Mutating a nanobody against a parabasalid prefoldin subunit

Target, a prefoldin subunit family protein from Parabasalia: MTVRREFPEEQKKQYYKLCAEDDRLGDNLAKFSAQLELELRQRRTKYLTRHEISKLNPSVPVYQSCGKAFILDTVPNTLTTLRSDLAQADKHILMIKKTGIHIQAQQAQIKGQINELLRSVLNK

Starting nanobody, numbered sequentially like the target: QVQLVESGGGLVQAGGSLRLSCAASGRTLGPNAMGWFRQAPGKERESVAAIYSSGGSTHYADSVKGRFTISRDNSKNTVYLQMNSLKPEDTAVYYCAATYVDRRTRKSSSIYWGQGTQVTVSS

Computed backbone of the complex, before any changes:
Amino acid sequence: MTVRREFPEEQKKQYYKLCAEDDRLGDNLAKFSAQLELELRQRRTKYLTRHEISKLNPSVPVYQSCGKAFILDTVPNTLTTLRSDLAQADKHILMIKKTGIHIQAQQAQIKGQINELLRSVLNK
Amino acid sequence: QVQLVESGGGLVQAGGSLRLSCAASGRTLGPNAMGWFRQAPGKERESVAAIYSSGGSTHYADSVKGRFTISRDNSKNTVYLQMNSLKPEDTAVYYCAATYVDRRTRKSSSIYWGQGTQVTVSS
Repeated sequence: MTVRREFPEEQKKQYYKLCAEDDRLGDNLAKFSAQLELELRQRRTKYLTRHEISKLNPSVPVYQSCGKAFILDTVPNTLTTLRSDLAQADKHILMIKKTGIHIQAQQAQIKGQINELLRSVLNK
Repeated sequence: QVQLVESGGGLVQAGGSLRLSCAASGRTLGPNAMGWFRQAPGKERESVAAIYSSGGSTHYADSVKGRFTISRDNSKNTVYLQMNSLKPEDTAVYYCAATYVDRRTRKSSSIYWGQGTQVTVSS
């Protein structure tokens, strides 16, 4: 025969507090996942652009956007800029990944606390 | 009224395997967490394994990690404990437990326990 018990009031309040923190961390992870996806897409665009520019005759003019205008540039200068931009993108992507790992660790700890709370009330 | 129905216990030789089942019924929404606890004679009841509906997370006692696997069939609100490489130290009454807590409405919350199933591991 199944036995029923009331969830103790103090532990119930703590349970809801931990669940709210779990939700907050999940929302943050979703935001960082979206940011990472955007950064990866932008990096891929720059990578493909560098690949196509590298095929051009060096004398071909290259126009780059600058705010609301375009700036005339050379193939060698454009390639140098793209390499710098790709290096910076890689640094940003790494930082976003590290932040995501940190948030995942925090969420794992909160889920562990929820589990411990549930185990403690079951032992009463 | 919630009911937890346990099955799969019995006598097994050391090194053998058993699979415990616990079916939860009586509510439309499934439990937030289901788990297995065990109590050996003269000892305190201890957590063995748990599975949580949020993200499908699991937890195992250190003494059973690598040997026991908890899993859930959401369509049947049933949790399973696959116990491999059984040792005489695993001999205990195994209890299924479930929690029902509504994260959104904060309505009443309840904890349910099954009657237990005996697992005996002989050398």

All structures and binding outcomes here were estimated by computation, and none was measured.

Design 1. I111M/Y112F changed the end of CDR3. Ile111 had paired its backbone with target Arg5 and rested against Phe7, Val121 and Leu122, while Tyr112 touched target Thr2 and hydrogen-bonded to Arg4. The design came out behind the starting reference in the prediction. It could not be placed reliably on the target. The missing tyrosine hydroxyl or the longer, more flexible methionine could have been responsible.

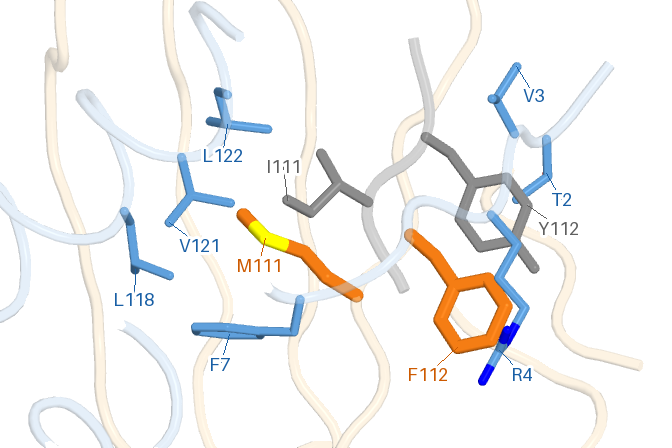
I111M/Y112F near target Arg4, Phe7, Val121 and Leu122, with old side chains gray, new ones orange and target residues blue. Here and below, any dashes link polar atoms that lie close in one sampled model; the text counts only contacts that most of the models share.

Design 2. In R103Q/S109N, Arg103 had formed salt bridges with target Asp22 and Asp23 and a hydrogen bond to the Cys19 backbone. Ser109 had paired its backbone with target Phe7 and touched Lys12. Predicted binding was much weaker, and no dependable pose emerged. Neutral glutamine cannot form salt bridges, a plausible cost, although the larger residue at 109 may also have contributed.

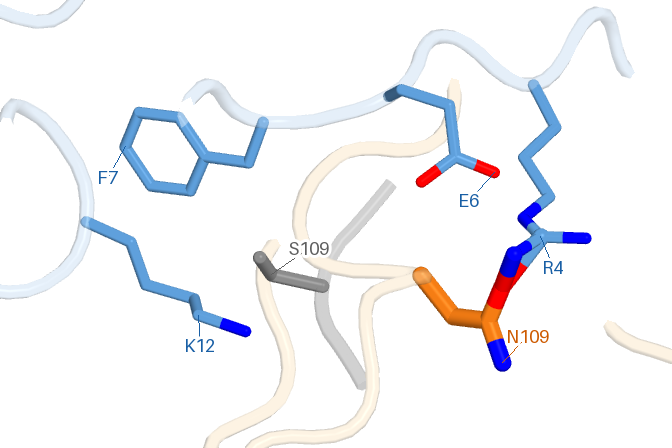
S109N beside target Glu6, Phe7 and Lys12.

Design 3. K107L/I111V replaced a CDR3 lysine that grazed target Tyr16 and the isoleucine lying against target Phe7, Val121 and Leu122. Predicted binding was improved, and this became the reference. Val111 kept the backbone bond to Arg5 and the contacts with Phe7 and Leu122. Leu107 found no consistent partner, while binder Ala50 gained contact with target Arg119. Compact, beta-branched valine may suit the strand pairing, but its effect was not separated from that of removing the lysine's charge.

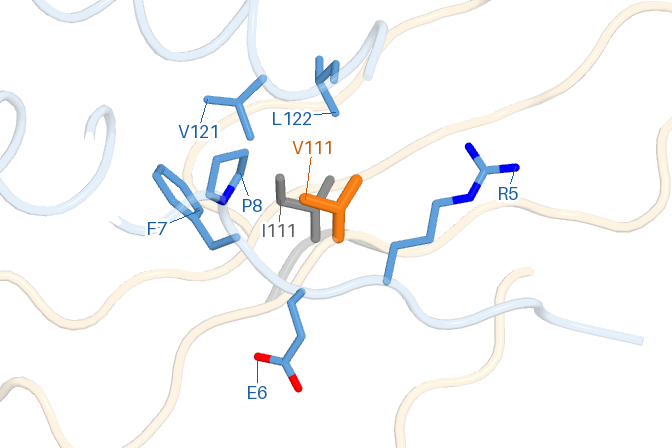
I111V among target Arg5, Phe7, Val121 and Leu122.

Design 4. Y52S/R106G/S109L spanned CDR2 and CDR3. Tyr52 had lain across target Asn115, Leu118 and Arg119, hydrogen-bonding to the Asn115 backbone. Arg106 had leaned on target Tyr16, and Ser109 had touched Phe7 and bonded to Lys12. The design fell far behind in the prediction, with its placement uncertain. Stripping away large side chains probably cost contact with both target helices, and leucine added bulk beside the strand pairing.

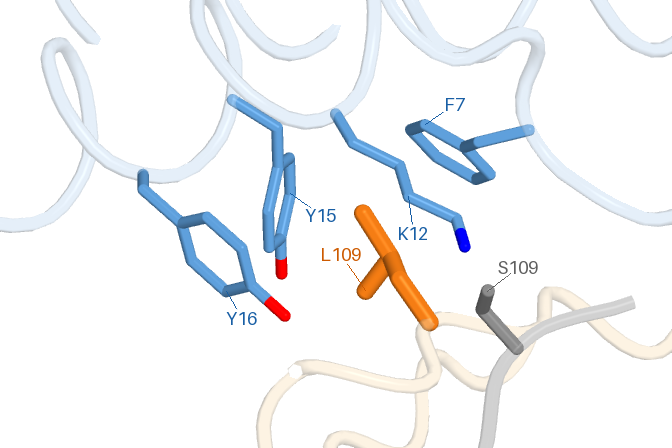
S109L near target Phe7, Lys12, Tyr15 and Tyr16.

Design 5. H59Y/S109Y put tyrosines in place of His59, which contacted target Arg119, and Ser109, next to target Phe7 and Lys12. It was predicted to bind much more weakly. No trustworthy arrangement was found, so crowding by either larger ring remained only a possible explanation.

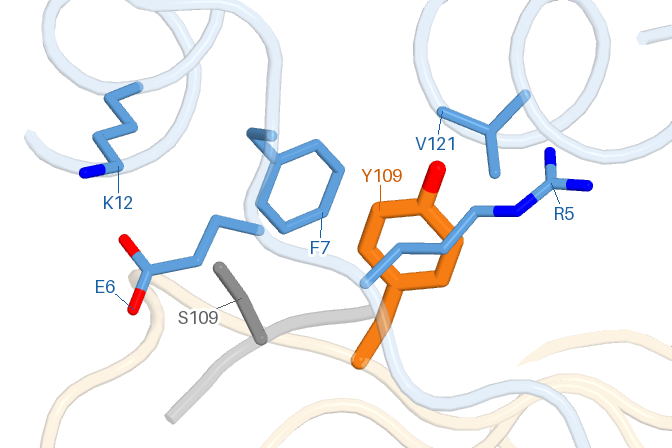
S109Y near target Glu6, Phe7 and Lys12.

Design 6. A97T/T99Y enlarged two residues at the base of CDR3, both of which touched target Leu122. The result was greatly inferior by the score, and the complex was poorly defined. Leu122 sat closely against the nanobody here, so a tyrosine ring or the added branch at 97 may have left it too little room.

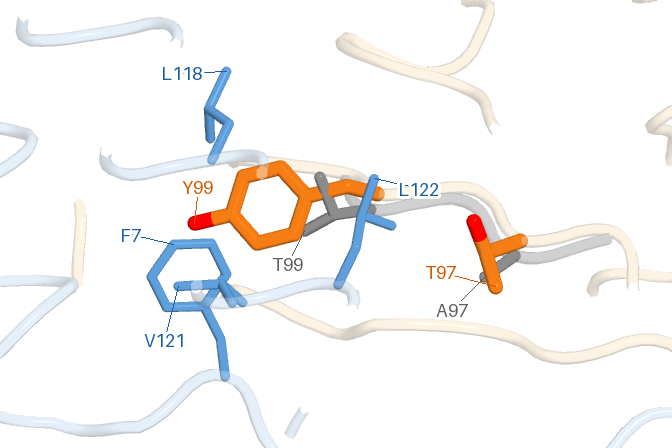
T99Y/A97T laid onto the reference pose, near target Phe7, Leu118, Val121 and Leu122.

Design 7. With N32L/Y52H, the affected residues were CDR1 Asn32, hydrogen-bonded to target Tyr15, and Tyr52, which covered target Asn115, Leu118 and Arg119. Predicted binding was sharply reduced. The model settled on no reliable pose. Leucine could not supply the side-chain hydrogen bond, and histidine offered a smaller, more polar ring; either might have mattered.

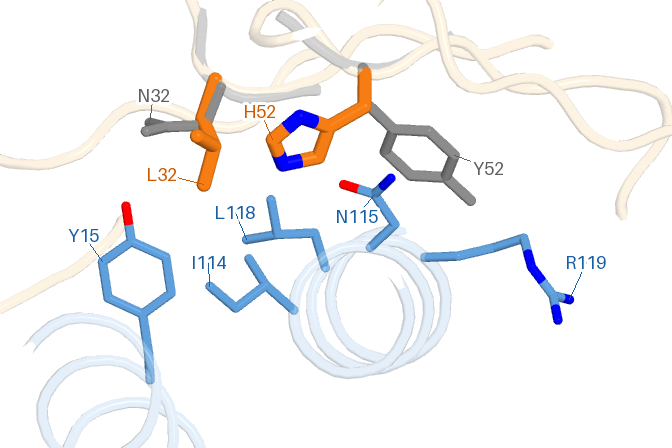
Y52H/N32L laid onto the reference pose, near target Tyr15, Asn115, Leu118 and Arg119.

Design 8. N32I/D102F/R106F made three polar residues hydrophobic. Asn32 had bonded to target Tyr15, the Asp102 backbone had bonded to target Tyr16, and Arg106 had rested on that same ring. The prediction put this design far behind, without a credible binding geometry. The area around these tyrosines may need polar partners, or the new bulk may have reshaped CDR3.

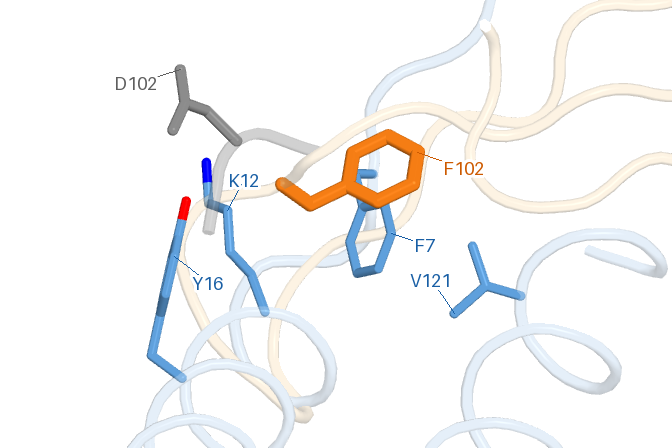
D102F laid onto the reference pose, near target Phe7, Lys12 and Tyr16.

Design 9. Y52M/S109L/V111L altered Tyr52 on the target's Asn115–Arg119 stretch, Ser109 beside target Phe7 and Lys12, and Val111 against target Phe7 and Leu122. Predicted binding was weaker. Met52 retained Asn115 and Arg119 but lost Leu118. Leu109 touched Phe7, Lys12 and Tyr15 without the serine's hydrogen bond, and Leu111 kept its backbone pairing but traded Phe7 and Leu122 for Arg5 and Val121. Binder Val101 also lost Phe7. The leucines could thus be accommodated, but perhaps at the expense of the existing fit.

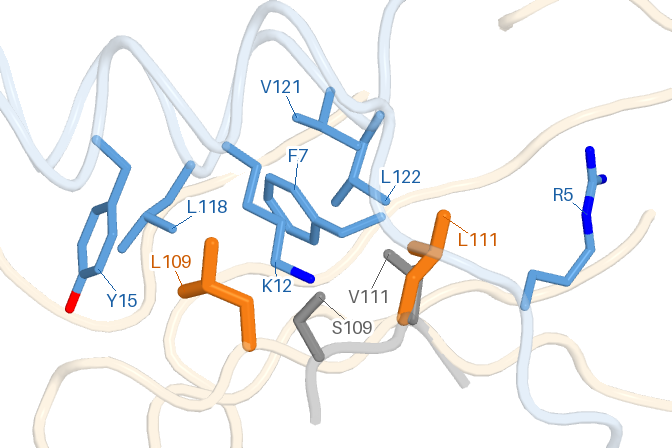
V111L/S109L among target Arg5, Phe7, Lys12, Tyr15 and Val121.

Design 10. Y52F/S54I lay within CDR2, where Tyr52 had covered target Asn115, Leu118 and Arg119 and bonded to the Asn115 backbone, and Ser54 had only brushed Asn115. The design was predicted to bind more tightly and was adopted as the reference. Phe52 touched the same residues without that bond, suggesting that the ring mattered more than its hydroxyl. Ile54 reached target Lys111 and Ile114, and its backbone bonded to Asn115. Binder Ala33 also gained target Leu122. Wider nonpolar contact along the helix was a plausible benefit, though neither mutation was tried alone.

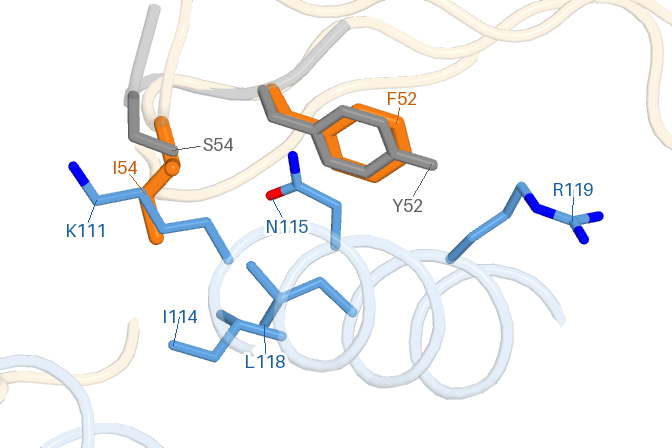
Y52F/S54I along target Lys111, Ile114, Asn115, Leu118 and Arg119.

Design 11. G55D/R104Y/S109G changed Gly55 and Arg104, neither in regular contact with the target, and Ser109, which touched target Phe7 and bonded to Lys12. It came out ahead in the prediction and took over as the reference. Asp55 and binder Ser57 now hydrogen-bonded to target Asn115, while Ile54 lost its bond there and its contact with Ile114. Tyr104 just skimmed target Asp23. Gly109 regained the backbone pairing with Phe7 seen at the start, and binder Val101 reached Lys12. Glycine may have let the loop settle closer, though the new CDR2 bonds could equally explain the gain.

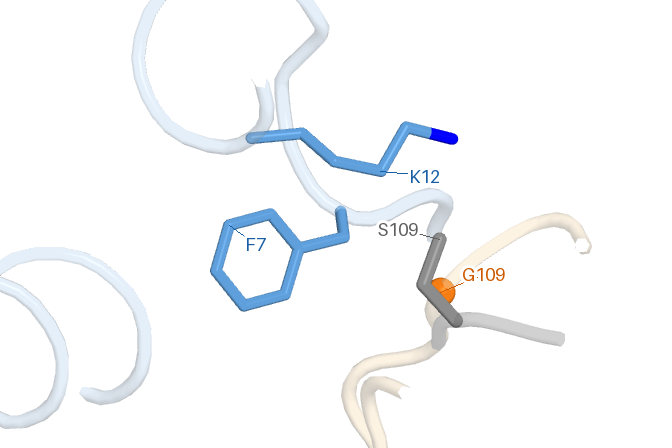
S109G beside target Phe7 and Lys12.

Design 12. T105G/L107S shortened Thr105, whose backbone bonded to target Tyr16, and Leu107, which lightly touched target Lys12 and Tyr16. Predicted binding was much reduced. The nanobody shifted on the target, neither new residue held a contact, and binder Asp102 and Arg106 also lost Tyr16. The original side chains may have helped to hold CDR3 in shape despite touching little themselves.

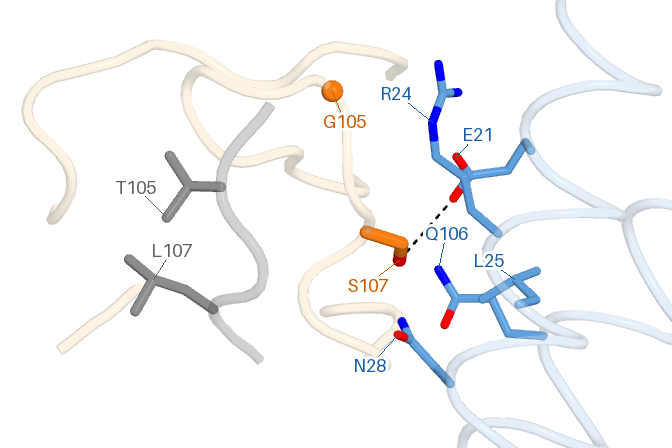
L107S/T105G with the reference binder laid onto the new pose, near target Glu21, Arg24, Leu25 and Asn28.

Design 13. F52N/S57M exchanged the ring over target Asn115, Leu118 and Arg119 and the serine bonded to Asn115. This design was inferior by the score. Asn52 hydrogen-bonded to Asn115 but reached neither Leu118 nor Arg119, and Met57 touched Asn115 without bonding. Binder Ile54 lost target Lys111, and binder Leu4 lost Thr2. The new polar bond apparently did not make up for the lost surface.

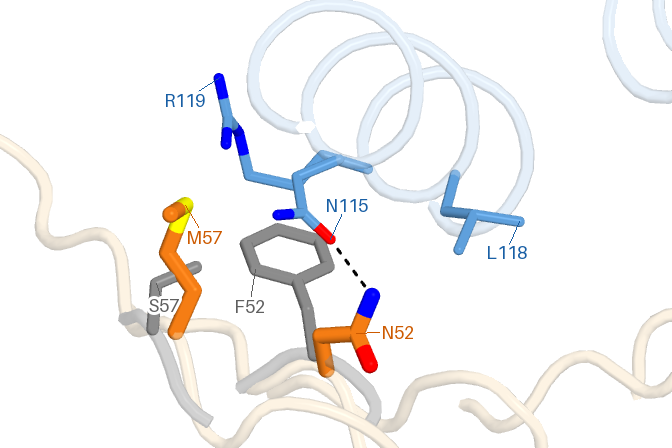
F52N/S57M near target Asn115, Leu118 and Arg119.

Design 14. D102E/L107V/S110L involved Asp102, backbone-bonded to target Tyr16, Leu107 at the margin of target Lys12 and Tyr16, and Ser110, hydrogen-bonded to target Arg4. The design was predicted to bind far more weakly, and its position was unresolved. Leu110 had no hydroxyl to offer Arg4, but the other mutations could also have disturbed the loop.

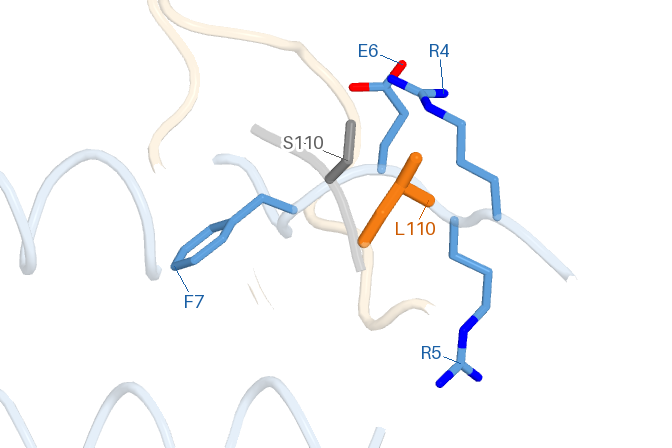
S110L laid onto the reference pose, near target Arg4, Arg5 and Glu6.

Design 15. L29F/T99I changed CDR1 Leu29, which had no lasting target contact, and Thr99, which touched target Leu122. Predicted binding was essentially unchanged, so the reference stayed. Phe29 made no regular contact either. Ile99 reached target Phe7, Leu118 and Val121 as well as Leu122, while binder Tyr112 lost its bond to Arg4. Position 99 evidently had room for isoleucine, but the added contact brought no net gain.

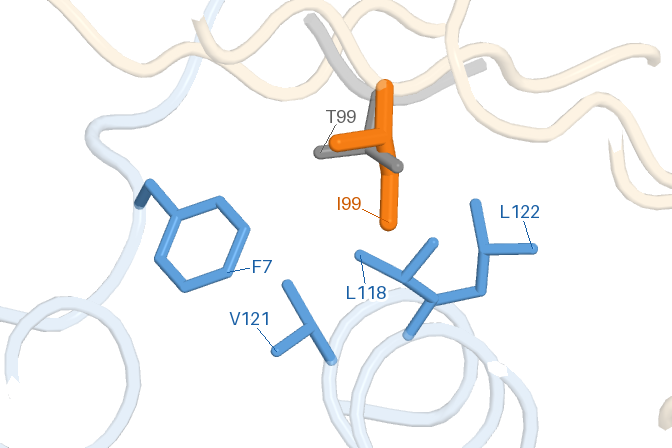
T99I among target Phe7, Leu118, Val121 and Leu122.

Design 16. F52W/V111L enlarged Phe52, on target Asn115, Leu118 and Arg119, and Val111, whose only steady contact in this reference was its backbone bond to target Arg5. It came out behind in the prediction. Leu111 kept that bond and reached Phe7, Val121 and Leu122, but Trp52 lost Arg119. Binder Ile54 also lost target Lys111, and Asp55 no longer bonded to Asn115. The larger ring may have displaced CDR2, although leucine at 111 had also been part of the weaker prediction for design 9.

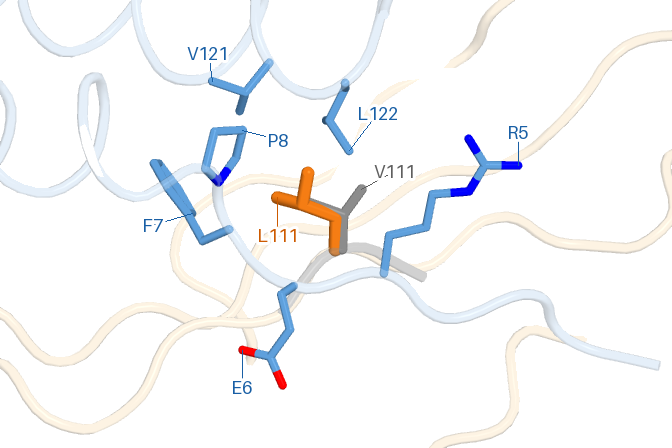
V111L among target Arg5, Phe7, Val121 and Leu122.

Design 17. H59W/S110Y introduced large aromatics at His59, against target Arg119, and Ser110, bonded to target Arg4. Predicted binding was far weaker, with no convincing pose. Together with designs 5 and 14, this hinted that both positions resist extra bulk, though neither was changed alone.

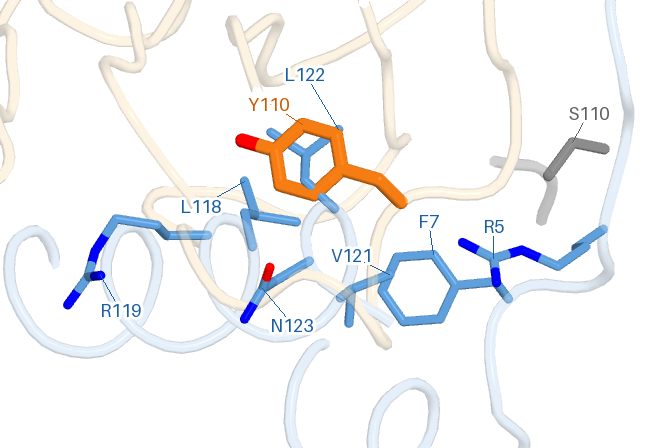
S110Y laid onto the reference pose, near target Arg5, Phe7, Val121 and Leu122.

Design 18. M34Y/S57A replaced CDR1 Met34, marginally in contact with target Leu122, and Ser57, bonded to target Asn115. The prediction was about level with the reference, which was retained. Tyr34 remained at the fringe of Leu122, and Ala57 only grazed Asn115. The serine's hydrogen bond therefore seemed dispensable, perhaps because Asp55 could serve the same partner.

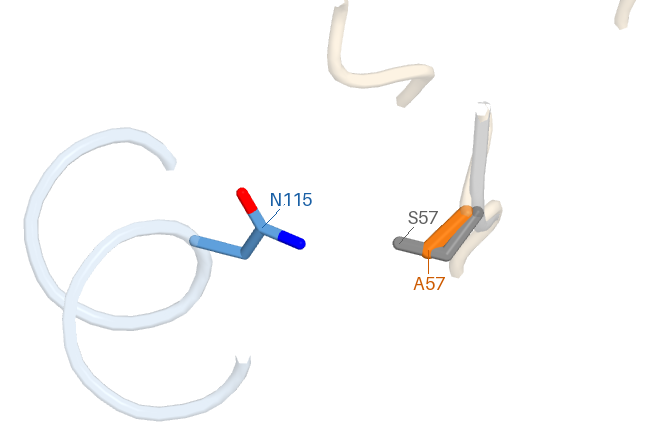
S57A beside target Asn115.

Design 11 was the best overall, carrying Y52F/S54I/G55D/R104Y/K107L/S109G/I111V. Its predicted binding was much stronger than that of the start, and its modelled interface was moderately confident.

Final sequence: QVQLVESGGGLVQAGGSLRLSCAASGRTLGPNAMGWFRQAPGKERESVAAIFSIDGSTHYADSVKGRFTISRDNSKNTVYLQMNSLKPEDTAVYYCAATYVDRYTRLSGSVYWGQGTQVTVSS

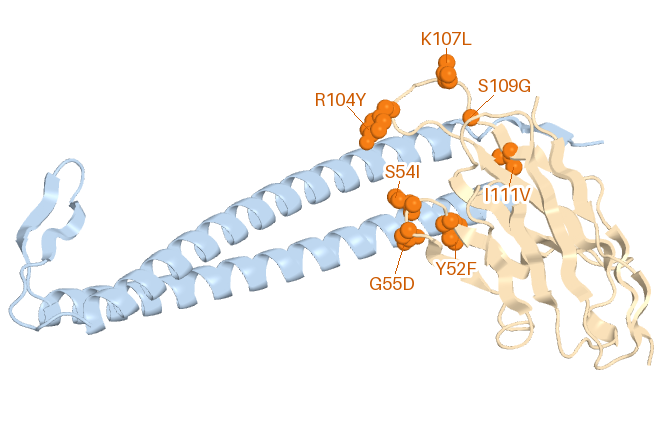
The final complex, with the target pale blue, the binder pale orange and side chains that differ from the start as orange spheres.

The predictions favored a binder that paired with the target's N-terminal strand while covering both neighboring helices. Binder Gly109, Val111 and Trp113 made backbone bonds to target Phe7, Arg5 and Val3, and Ser110 and Tyr112 bonded to Arg4. The preferred side chains there were none at 109, a compact branched one at 111, and hydroxyl-bearing ones at 110 and 112. On the first helix, the favored arrangement kept positive Arg103 against target Asp22 and Asp23, polar Asn32 at Tyr15, nonpolar Val101 by Phe7 and Tyr15, and the loop from 102 to 107 in shape around Tyr16.

On the C-terminal helix, the predictions favored a phenyl ring at binder 52 over target Asn115, Leu118 and Arg119, with isoleucine at 54, a hydrogen-bond acceptor at 55 and histidine retained at 59. Target Leu122 was met by binder Phe37 and a modest branched residue at 99. They disfavored designs with bulky residues at 59, 109 or 110, tyrosine at 99, leucine or methionine at 111, a smaller, flexible or oversized replacement for the ring at 52, or a trimmed CDR3 tip. Since every design combined mutations, these preferences remained inferences about the individual positions.